User: An arginine sits on a strand of my target, a bacterial B12-binding domain-containing protein, within a site of helices and loops. How does this nanobody meet it?

Target: MSQERIKVLLAKKKIDVHGRGTKLIARELRDAGMEVVYFRFGVVEEIAEAALQEDVDVVAVSIMTSGQMQVARELIPALKERGMTDVLVIMGGIIPEVDFEPLRELGVHRCFPPGLPGGVVADYIRENVGTATLA

Starting nanobody: QVQLVESGGGSVQAGGSLRLSCAASGVISSIYEMGWFRQAPGKQREFVAAILLKSDKTYYADSVKGRFTITRDNAKNTMYLQMDSLKPEDTAVYYCNAFINGRPYSNGDYWGQGTQVTVSS

Modelled complex:
């Protein structure tokens, strides 16, 4: 059975220097009762490996530069390859709204516009984690 | 498709009040949350307030807590932002936002065109 606490892998590229907003979201999710693993990656496959190792319920990717489409194209298959088909996948940060629908078609469950408080993100996670699947 | 139309912006002296409205139309049954963002010249668009439609739970940016109130009229499919004790720092273009949780692939954020709020000292 799932843990009482929802476990979130919050992933950010190692080379992105904009970490303040991501660390604030991590704190807000923890304040909302979630377990948060803050993870910095070099290549996208590392996200899927960490998600499996930590047995997470949610993979959240913080995008501070372009590359959201490539991340999704690589991440979703990498999660499926590892049998992690029941995880909720979300993205936030600086993502052009024109990419939100294509990202969802690739398997990202939701993209959050910048600045939404962690409480809103936490409520979305609680509502959707139990029924999330990777198509 | 959802369309959002803001109204209620204008000019007011510091300490005054304004009420913004955001009327939603189109395929509105799947709206999951609504909210307000604002953008001042030369600054990034920032969060102001949100309301979750299922629970009516509300959220506010720290800078507006206690002064702004977000409400919703389900019968009119309209969201309101009551802005009291306005300060010059509240001067911005205010944008209505809605997140649609439509299945299978109609999820997304929708934005209004914005309404100007100007607060003079």
């Amino acid at each position: 059975m799932s843990q009482e606490r929802i476990k979130v892998l919050l992933a950010k590229k190692k080379i992105d220097v904009h970490g303040r907003g991501t660390k604030l979201i991590a704190r807000e999710l923890r304040d909302a009762g979630m377990e948060v693993v803050y993870f910095r990656f070099g290549v996208v496959e590392e996200i899927a490996e960490a998600a499996l190792q930590e047995d997470v319920d949610v993979v959240a990717v913080s995008i501070m530069t372009s590359g959201q489409m490539q991340v999704a194209r690589e991440l979703i298959p990498a999660l499926k390859e590892r049998g992690m088909t029941d995880v909720l996948v979300i993205m936030g940060g600086i993502i052009p709204e024109v990419d939100f629908e294509p990202l969802r078609e690739l398997g990202v469950h939701r993209c959050f516009p910048p600045g939404l408080p962690g409480g809103v993100v936490a409520d979305y996670i609680r509502e959707n984690v139990g029924t999330a699947t990777l198509a | 498709q959802v369309q959002l139309v803001e109204s209620g912006g204008g000019s007011v002296q510091a300490g005054g009040s304004l009420r913004l409205s955001c009327a939603a139309s189109g395929v509105i049954s799947s709206i999951y949350e609504m909210g307000w963002f604002r953008q001042a010249p030369g600054k990034q668009r920032e969060f102001v307030a949100a309301i979750l439609l299922k629970s009516d739970k509300t959220y506010y940016a720290d800078s507006v807590k206690g002064r702004f109130t977000i409400t919703r009229d389900n019968a009119k499919n309209t969201m309101y932002l009551q802005m009291d004790s306005l300060k010059p720092e509240d001067t911005a273009v205010y944008y209505c936002n809605a997140f649609i949780n439509g299945r299978p692939y109609s999820n997304g954020d929708y934005w209004g065109q914005g309404t100007q709020v100007t607060v003079s000292s």

Expert: The structures and outcomes here all come from computation rather than experiment. Numbering each chain sequentially, that arginine is target R110, which forms a salt bridge with binder E33. Binder F99 rests against target R110 and Y124. Binder Y59 covers target P117, G119 and V120, hydrogen-bonding to D123 and the G119 backbone.

User: Does the binder mutation F99W sacrifice binding strength?

Expert: Yes, predicted strength drops. This CDR3 ring still meets target R110 and Y124, but binder Y32 and W111 lose packing, suggesting that the extra bulk shifts the fit.

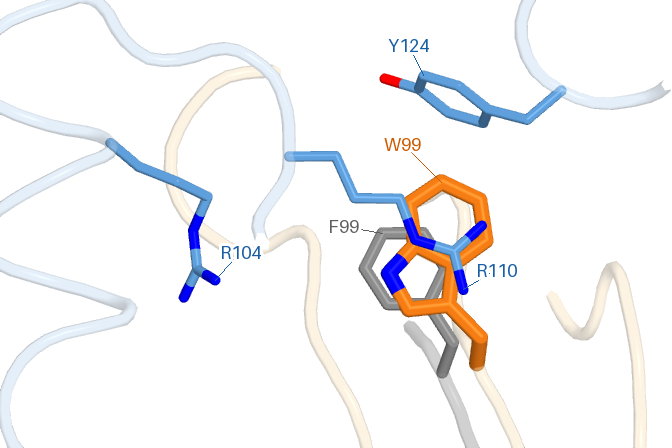
F99W beside target R110 and Y124, with the old side chain gray, the new one orange and target residues blue. Only one of the repeated predictions is pictured each time, with dashes for its possible hydrogen bonds; the text follows the consensus of the predictions, so the two can differ.

User: Is E33W positive, negative or null for affinity?

Expert: Strongly negative, by prediction. No reliable binding pose emerges. Tryptophan at this CDR1 position cannot form a salt bridge with target R110, a likely cause.

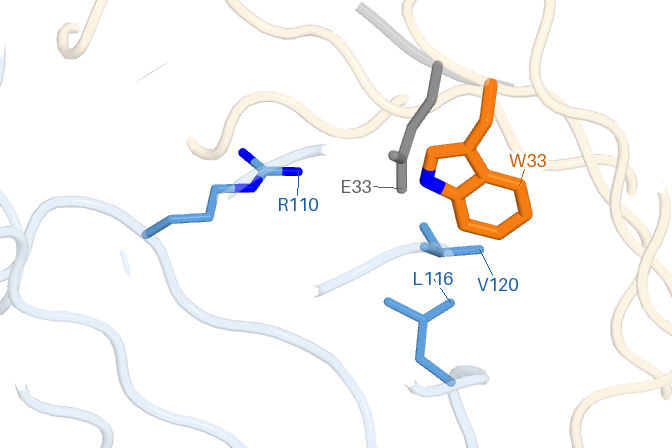
E33W beside target R110, L116 and V120.

User: Would switching to the Y32W, Y59R mutant improve our hit?

Expert: No, a large predicted setback, with no dependable placement. Binder Y32 in CDR1 lay against target Y124 and E127, and Y59 in CDR2 supplied both packing and hydrogen bonds. Either replacement could be responsible.

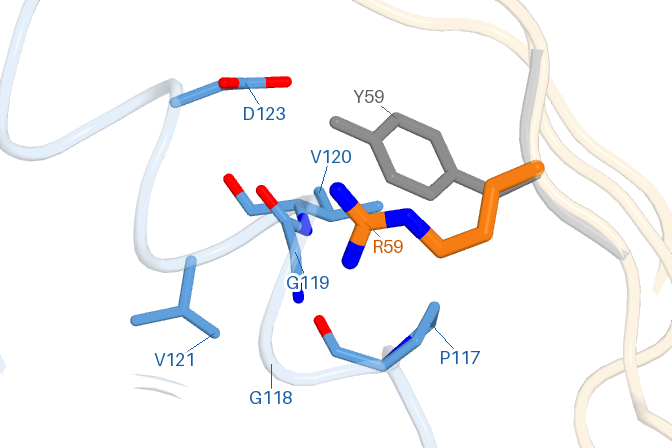
Y59R, overlaid on the earlier pose, near target P117, G119, V120 and D123.

User: Would L52T, K57Y, Y105Q and D109E disrupt binding?

Expert: Yes, modelled binding is badly disrupted, and the pose is uncertain. Binder L52 leaned on target D123 while K57 paired with its charge. Losing that support may matter, though no mutation is isolated.

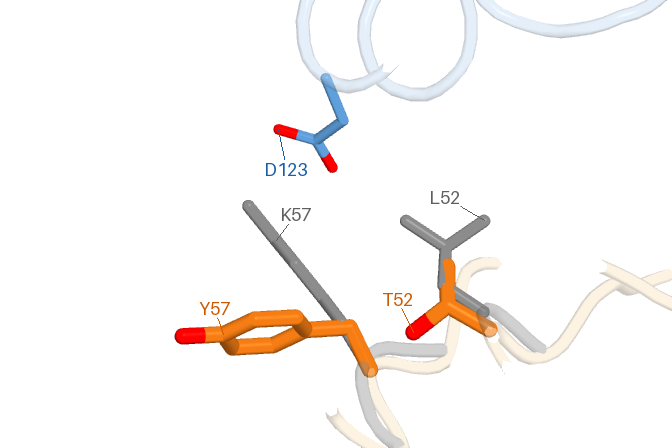
K57Y and L52T, overlaid on the earlier pose, near target D123.

User: Does N101Q cost binding strength?

Expert: No, predicted strength improves, making this the best design so far. The CDR3 asparagine only grazed target N128, whereas glutamine hydrogen-bonds to both Y124 and N128. Its extra methylene probably brings the amide within easier reach.

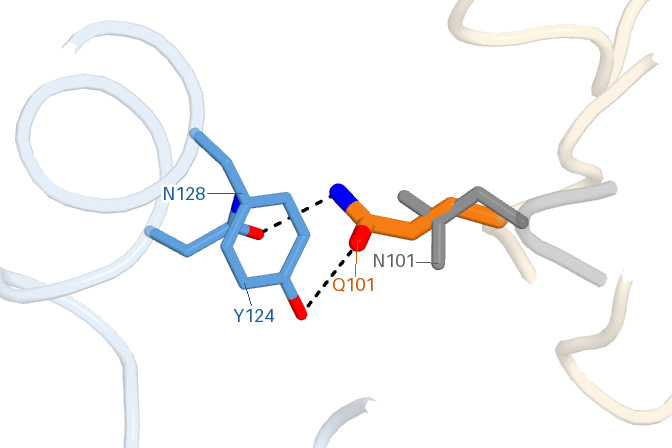
N101Q beside target Y124 and N128.

User: How do E33D and N107D together rate for affinity?

Expert: Negative, the predictions suggest. The salt bridge to target R110 and backbone hydrogen bond to R104 both survive, but binder D109 leaves target P113. The shorter acid at 33 might pull the binder out of position, or the new charge at 107 might contribute.

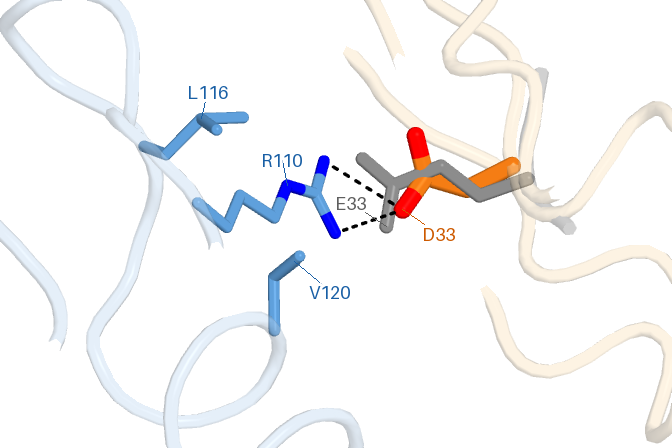
E33D near target R110, L116 and V120.

User: Would Q101K improve on the best design so far?

Expert: No, a computed setback. Lysine lies against target N128 without glutamine's hydrogen bonds to Y124 and N128. An amide, able to donate and accept, seems better suited here.

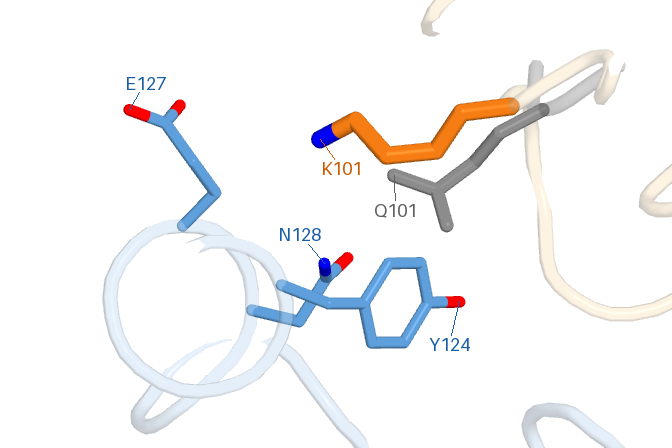
Q101K beside target Y124, E127 and N128.

User: Would E33D, L52W, Q101A and G108V disturb binding?

Expert: Yes, predicted binding suffers greatly. Binder W52 spreads over target D123, Y124 and E127, while binder D33 and V108 gain target V120 and E101, respectively. However, alanine erases the hydrogen bonds at 101, and binder K57 loses its salt bridge to target D123. Added packing apparently fails to compensate.

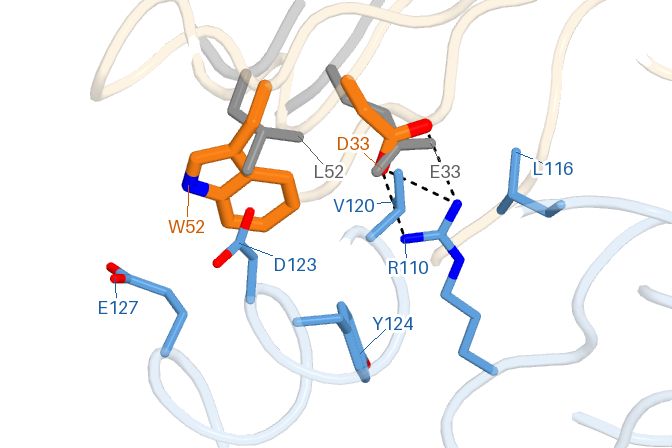
L52W and E33D among target R110, V120, D123, Y124 and E127.

User: Does the P104D, S106P, N107T, G108K mutant sacrifice strength?

Expert: Yes, it is expected to bind more weakly. In CDR3, T107 keeps the backbone hydrogen bond to target R104 and adds packing, while the other changed residues make little or no contact. The contacts do not explain the decline.

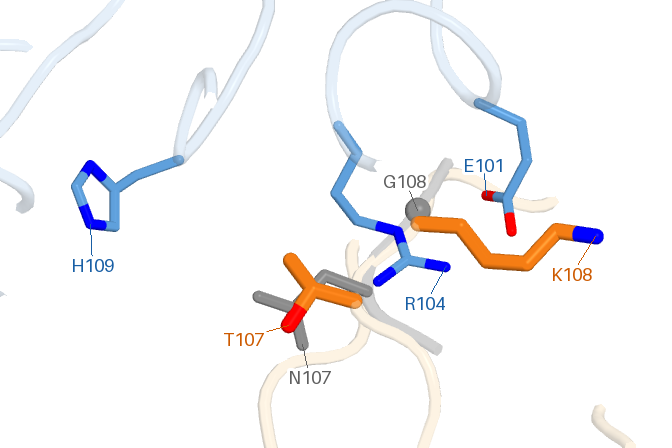
N107T and G108K near target E101, R104 and H109.

User: Rate Q101N, S106P, N107T and G108K for affinity.

Expert: Negative, as modelled. Binder N101 hydrogen-bonds to target N128 but merely rests against Y124. Binder T107 lacks the backbone bond to target R104, and binder D109 slips off target P113. These losses plausibly add up.

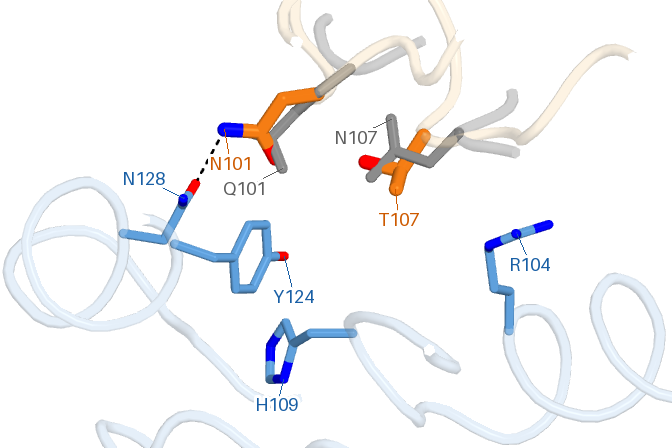
Q101N and N107T near target R104, Y124 and N128.

User: Would adopting Y32Q and K54R improve our hit?

Expert: Yes, a predicted improvement, and both carry forward alongside N101Q. Binder Q32 gives up tyrosine's packing on target Y124 and E127, while R54 in CDR2 keeps the salt bridge to target E127. Binder N107 gains packing against target R104, but binder K57 nears the similarly charged target R126. These mixed changes offer no clear explanation.

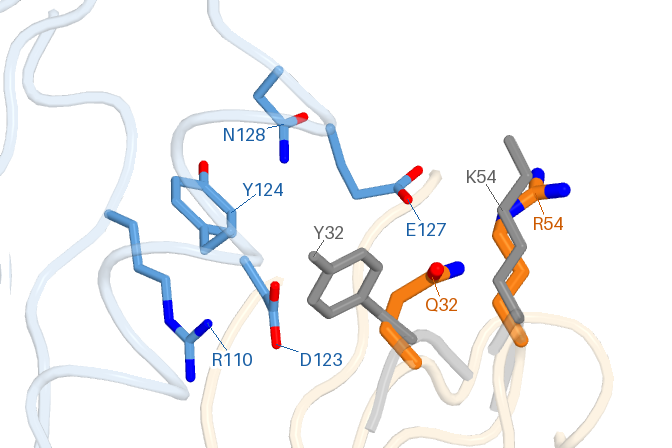
Y32Q and K54R near target Y124, E127 and N128.

User: Would E33D with P104D disrupt binding?

Expert: Yes, computed binding is much weaker. Binder D33 still pairs with target R110, and binder position 104 has no lasting contact either way, yet binder D109 and W111 both lose target P113. Keeping a salt bridge evidently need not preserve the surrounding fit.

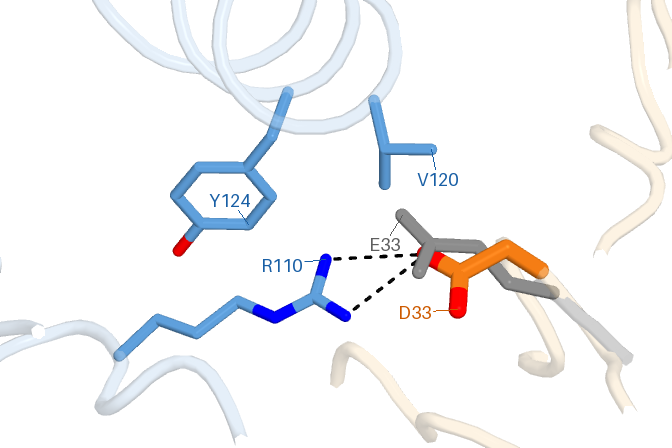
E33D beside target R110, V120 and Y124.

User: Do F99L and Y105M give up strength?

Expert: Yes, predicted strength falls sharply. Binder L99 still meets target R110 and Y124, and position 105 remains unengaged. Despite new contacts elsewhere, binder Q101 loses its bond to target N128, and binder N107 its packing on target R104. Leucine may be a poor substitute for a flat ring against arginine, although Y105M could contribute.

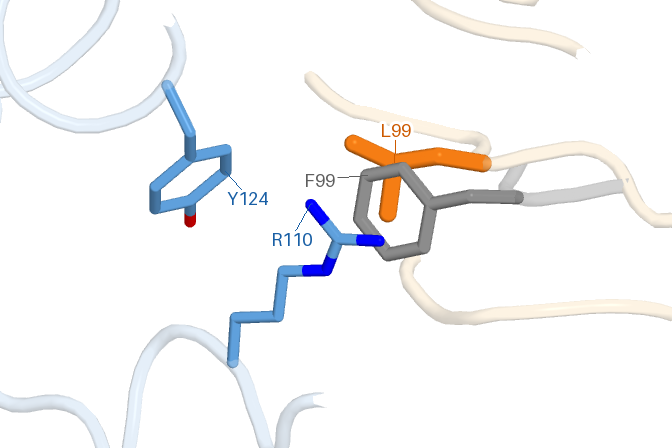
F99L beside target R110 and Y124.

User: How do R54I, Y59W, F99R and N107H rate for affinity?

Expert: Very negative, by prediction, with no trustworthy pose. The mutations remove the charge paired with target E127, discard the hydroxyl of binder Y59 and put a positive charge where binder F99 met target R110. Any could hurt.

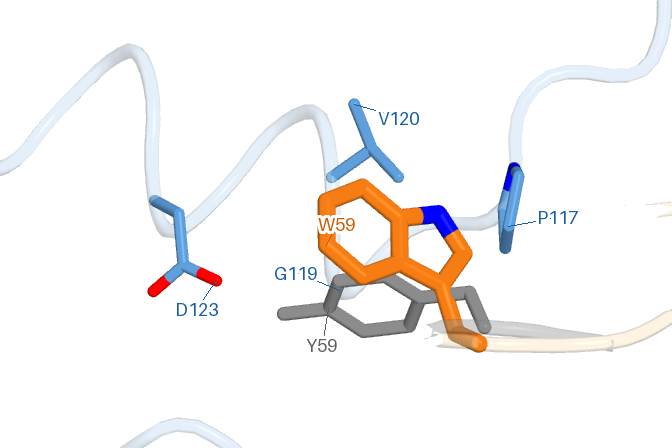
Y59W, overlaid on the earlier pose, near target P117, G119, V120 and D123.

User: Would the E33D, Q101S, P104G, Y105V mutant be an upgrade?

Expert: No, a major computed setback, and its placement is unresolved. Shorter side chains at binder 33 and 101 may strain to reach target R110, Y124 and N128, while glycine could loosen CDR3.

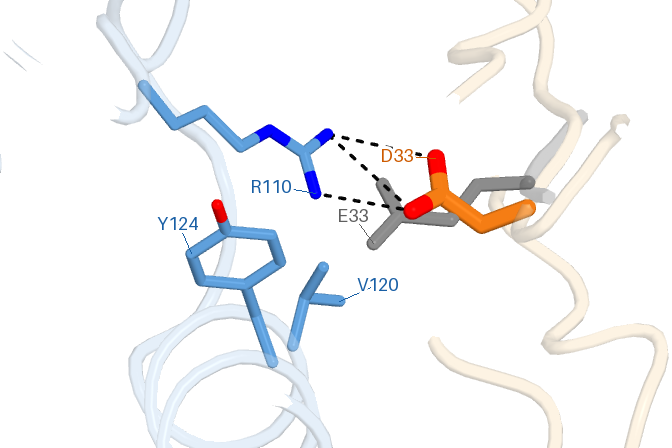
E33D with target R110, V120 and Y124.

User: Would L52I disrupt binding?

Expert: No, predicted binding looks undisturbed. Leucine's packing on target D123 becomes a light brush with V120 and D123, so this similar side chain seems tolerated. The best design so far keeps leucine.

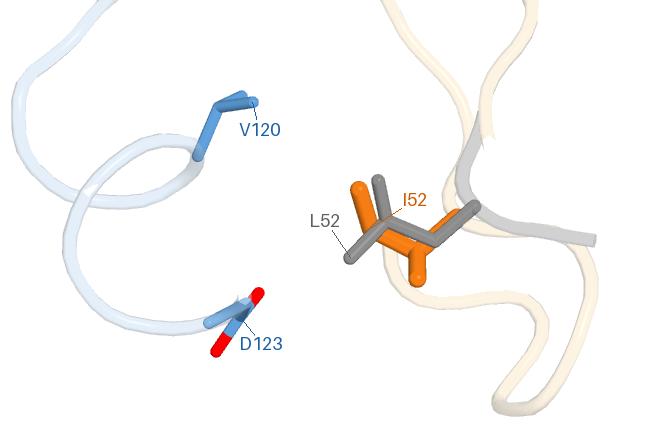
L52I beside target V120 and D123.

User: Do E33I, Y59V, Y105M and D109G sacrifice strength?

Expert: Yes, the expected loss is large, and no convincing complex forms. The binder loses its acid for target R110, its ring over P117 and its side chain against P113, probably undermining several anchors together.

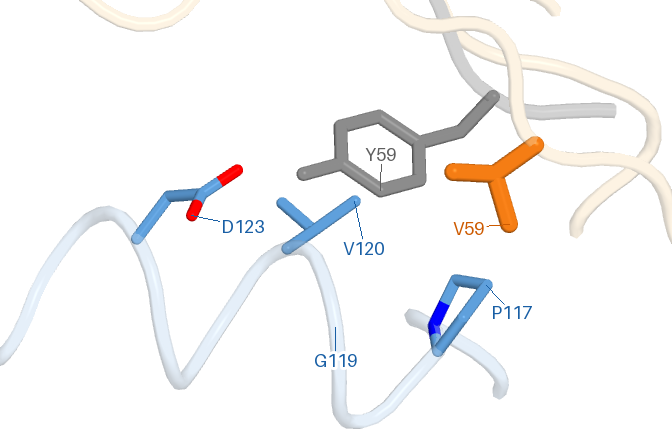
Y59V near target P117, G119, V120 and D123.

User: Rate I28T, L52I, L53I and G108K for affinity.

Expert: Positive, the predictions say, and all are kept. Binder I52 now packs against target V120 instead of D123, while the other mutated positions make no lasting contact. Binder N107 gains a hydrogen bond to the target H109 backbone, and binder Q101 loses its bond to target Y124. L52I alone was neutral, so the gain seems to need at least one of its companions.

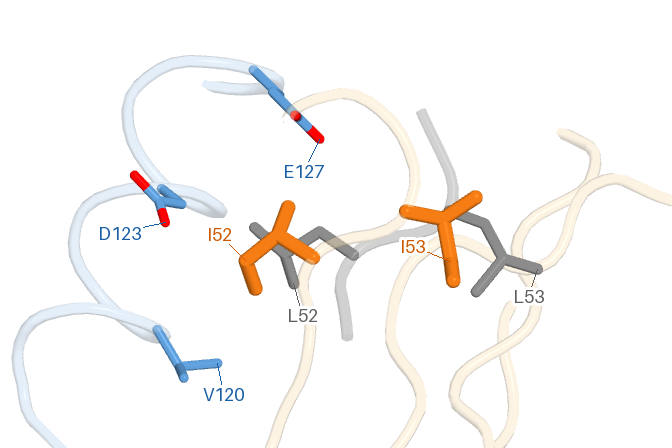
L52I and L53I near target V120, D123 and E127.

User: Which design is best overall?

Expert: The one carrying I28T, Y32Q, L52I, L53I, K54R, N101Q and G108K, which is predicted to bind far better than the start, in a confidently modelled pose.

Its sequence: QVQLVESGGGSVQAGGSLRLSCAASGVTSSIQEMGWFRQAPGKQREFVAAIIIRSDKTYYADSVKGRFTITRDNAKNTMYLQMDSLKPEDTAVYYCNAFIQGRPYSNKDYWGQGTQVTVSS

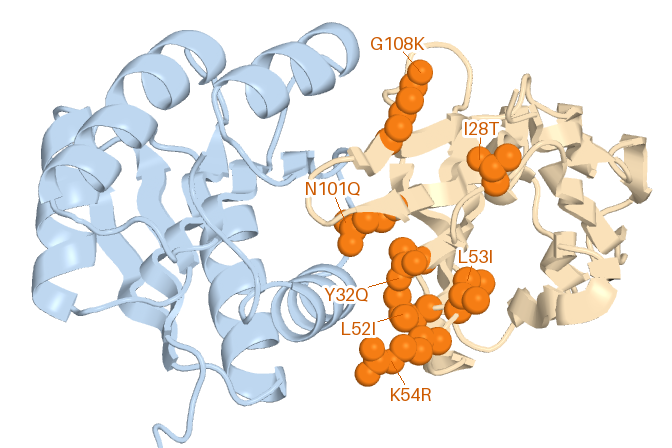
The final complex, with the target pale blue, the binder pale orange and mutated side chains as orange spheres.

User: What does this target want from a binder?

Expert: The predictions favor glutamate at binder 33 for target R110, phenylalanine at 99 against target R110 and Y124, and tyrosine at 59 for packing and hydrogen bonds between target P117 and D123. They also favor glutamine at 101 reaching target N128, lysine at 57 for target D123, and a medium aliphatic side chain at 52.

In the best design, framework F37 and F47 cover the target loop around L116, and framework R45 and W111 engage target E97. Binder D109 and W111 rest on target P113, while binder Y105 and N107 hydrogen-bond to the target backbone.

The predictions argue against tryptophan at 33 or 99 and lysine at 101. Every mutant containing E33D or replacing Y59 also fares worse, although those mutations always come with others.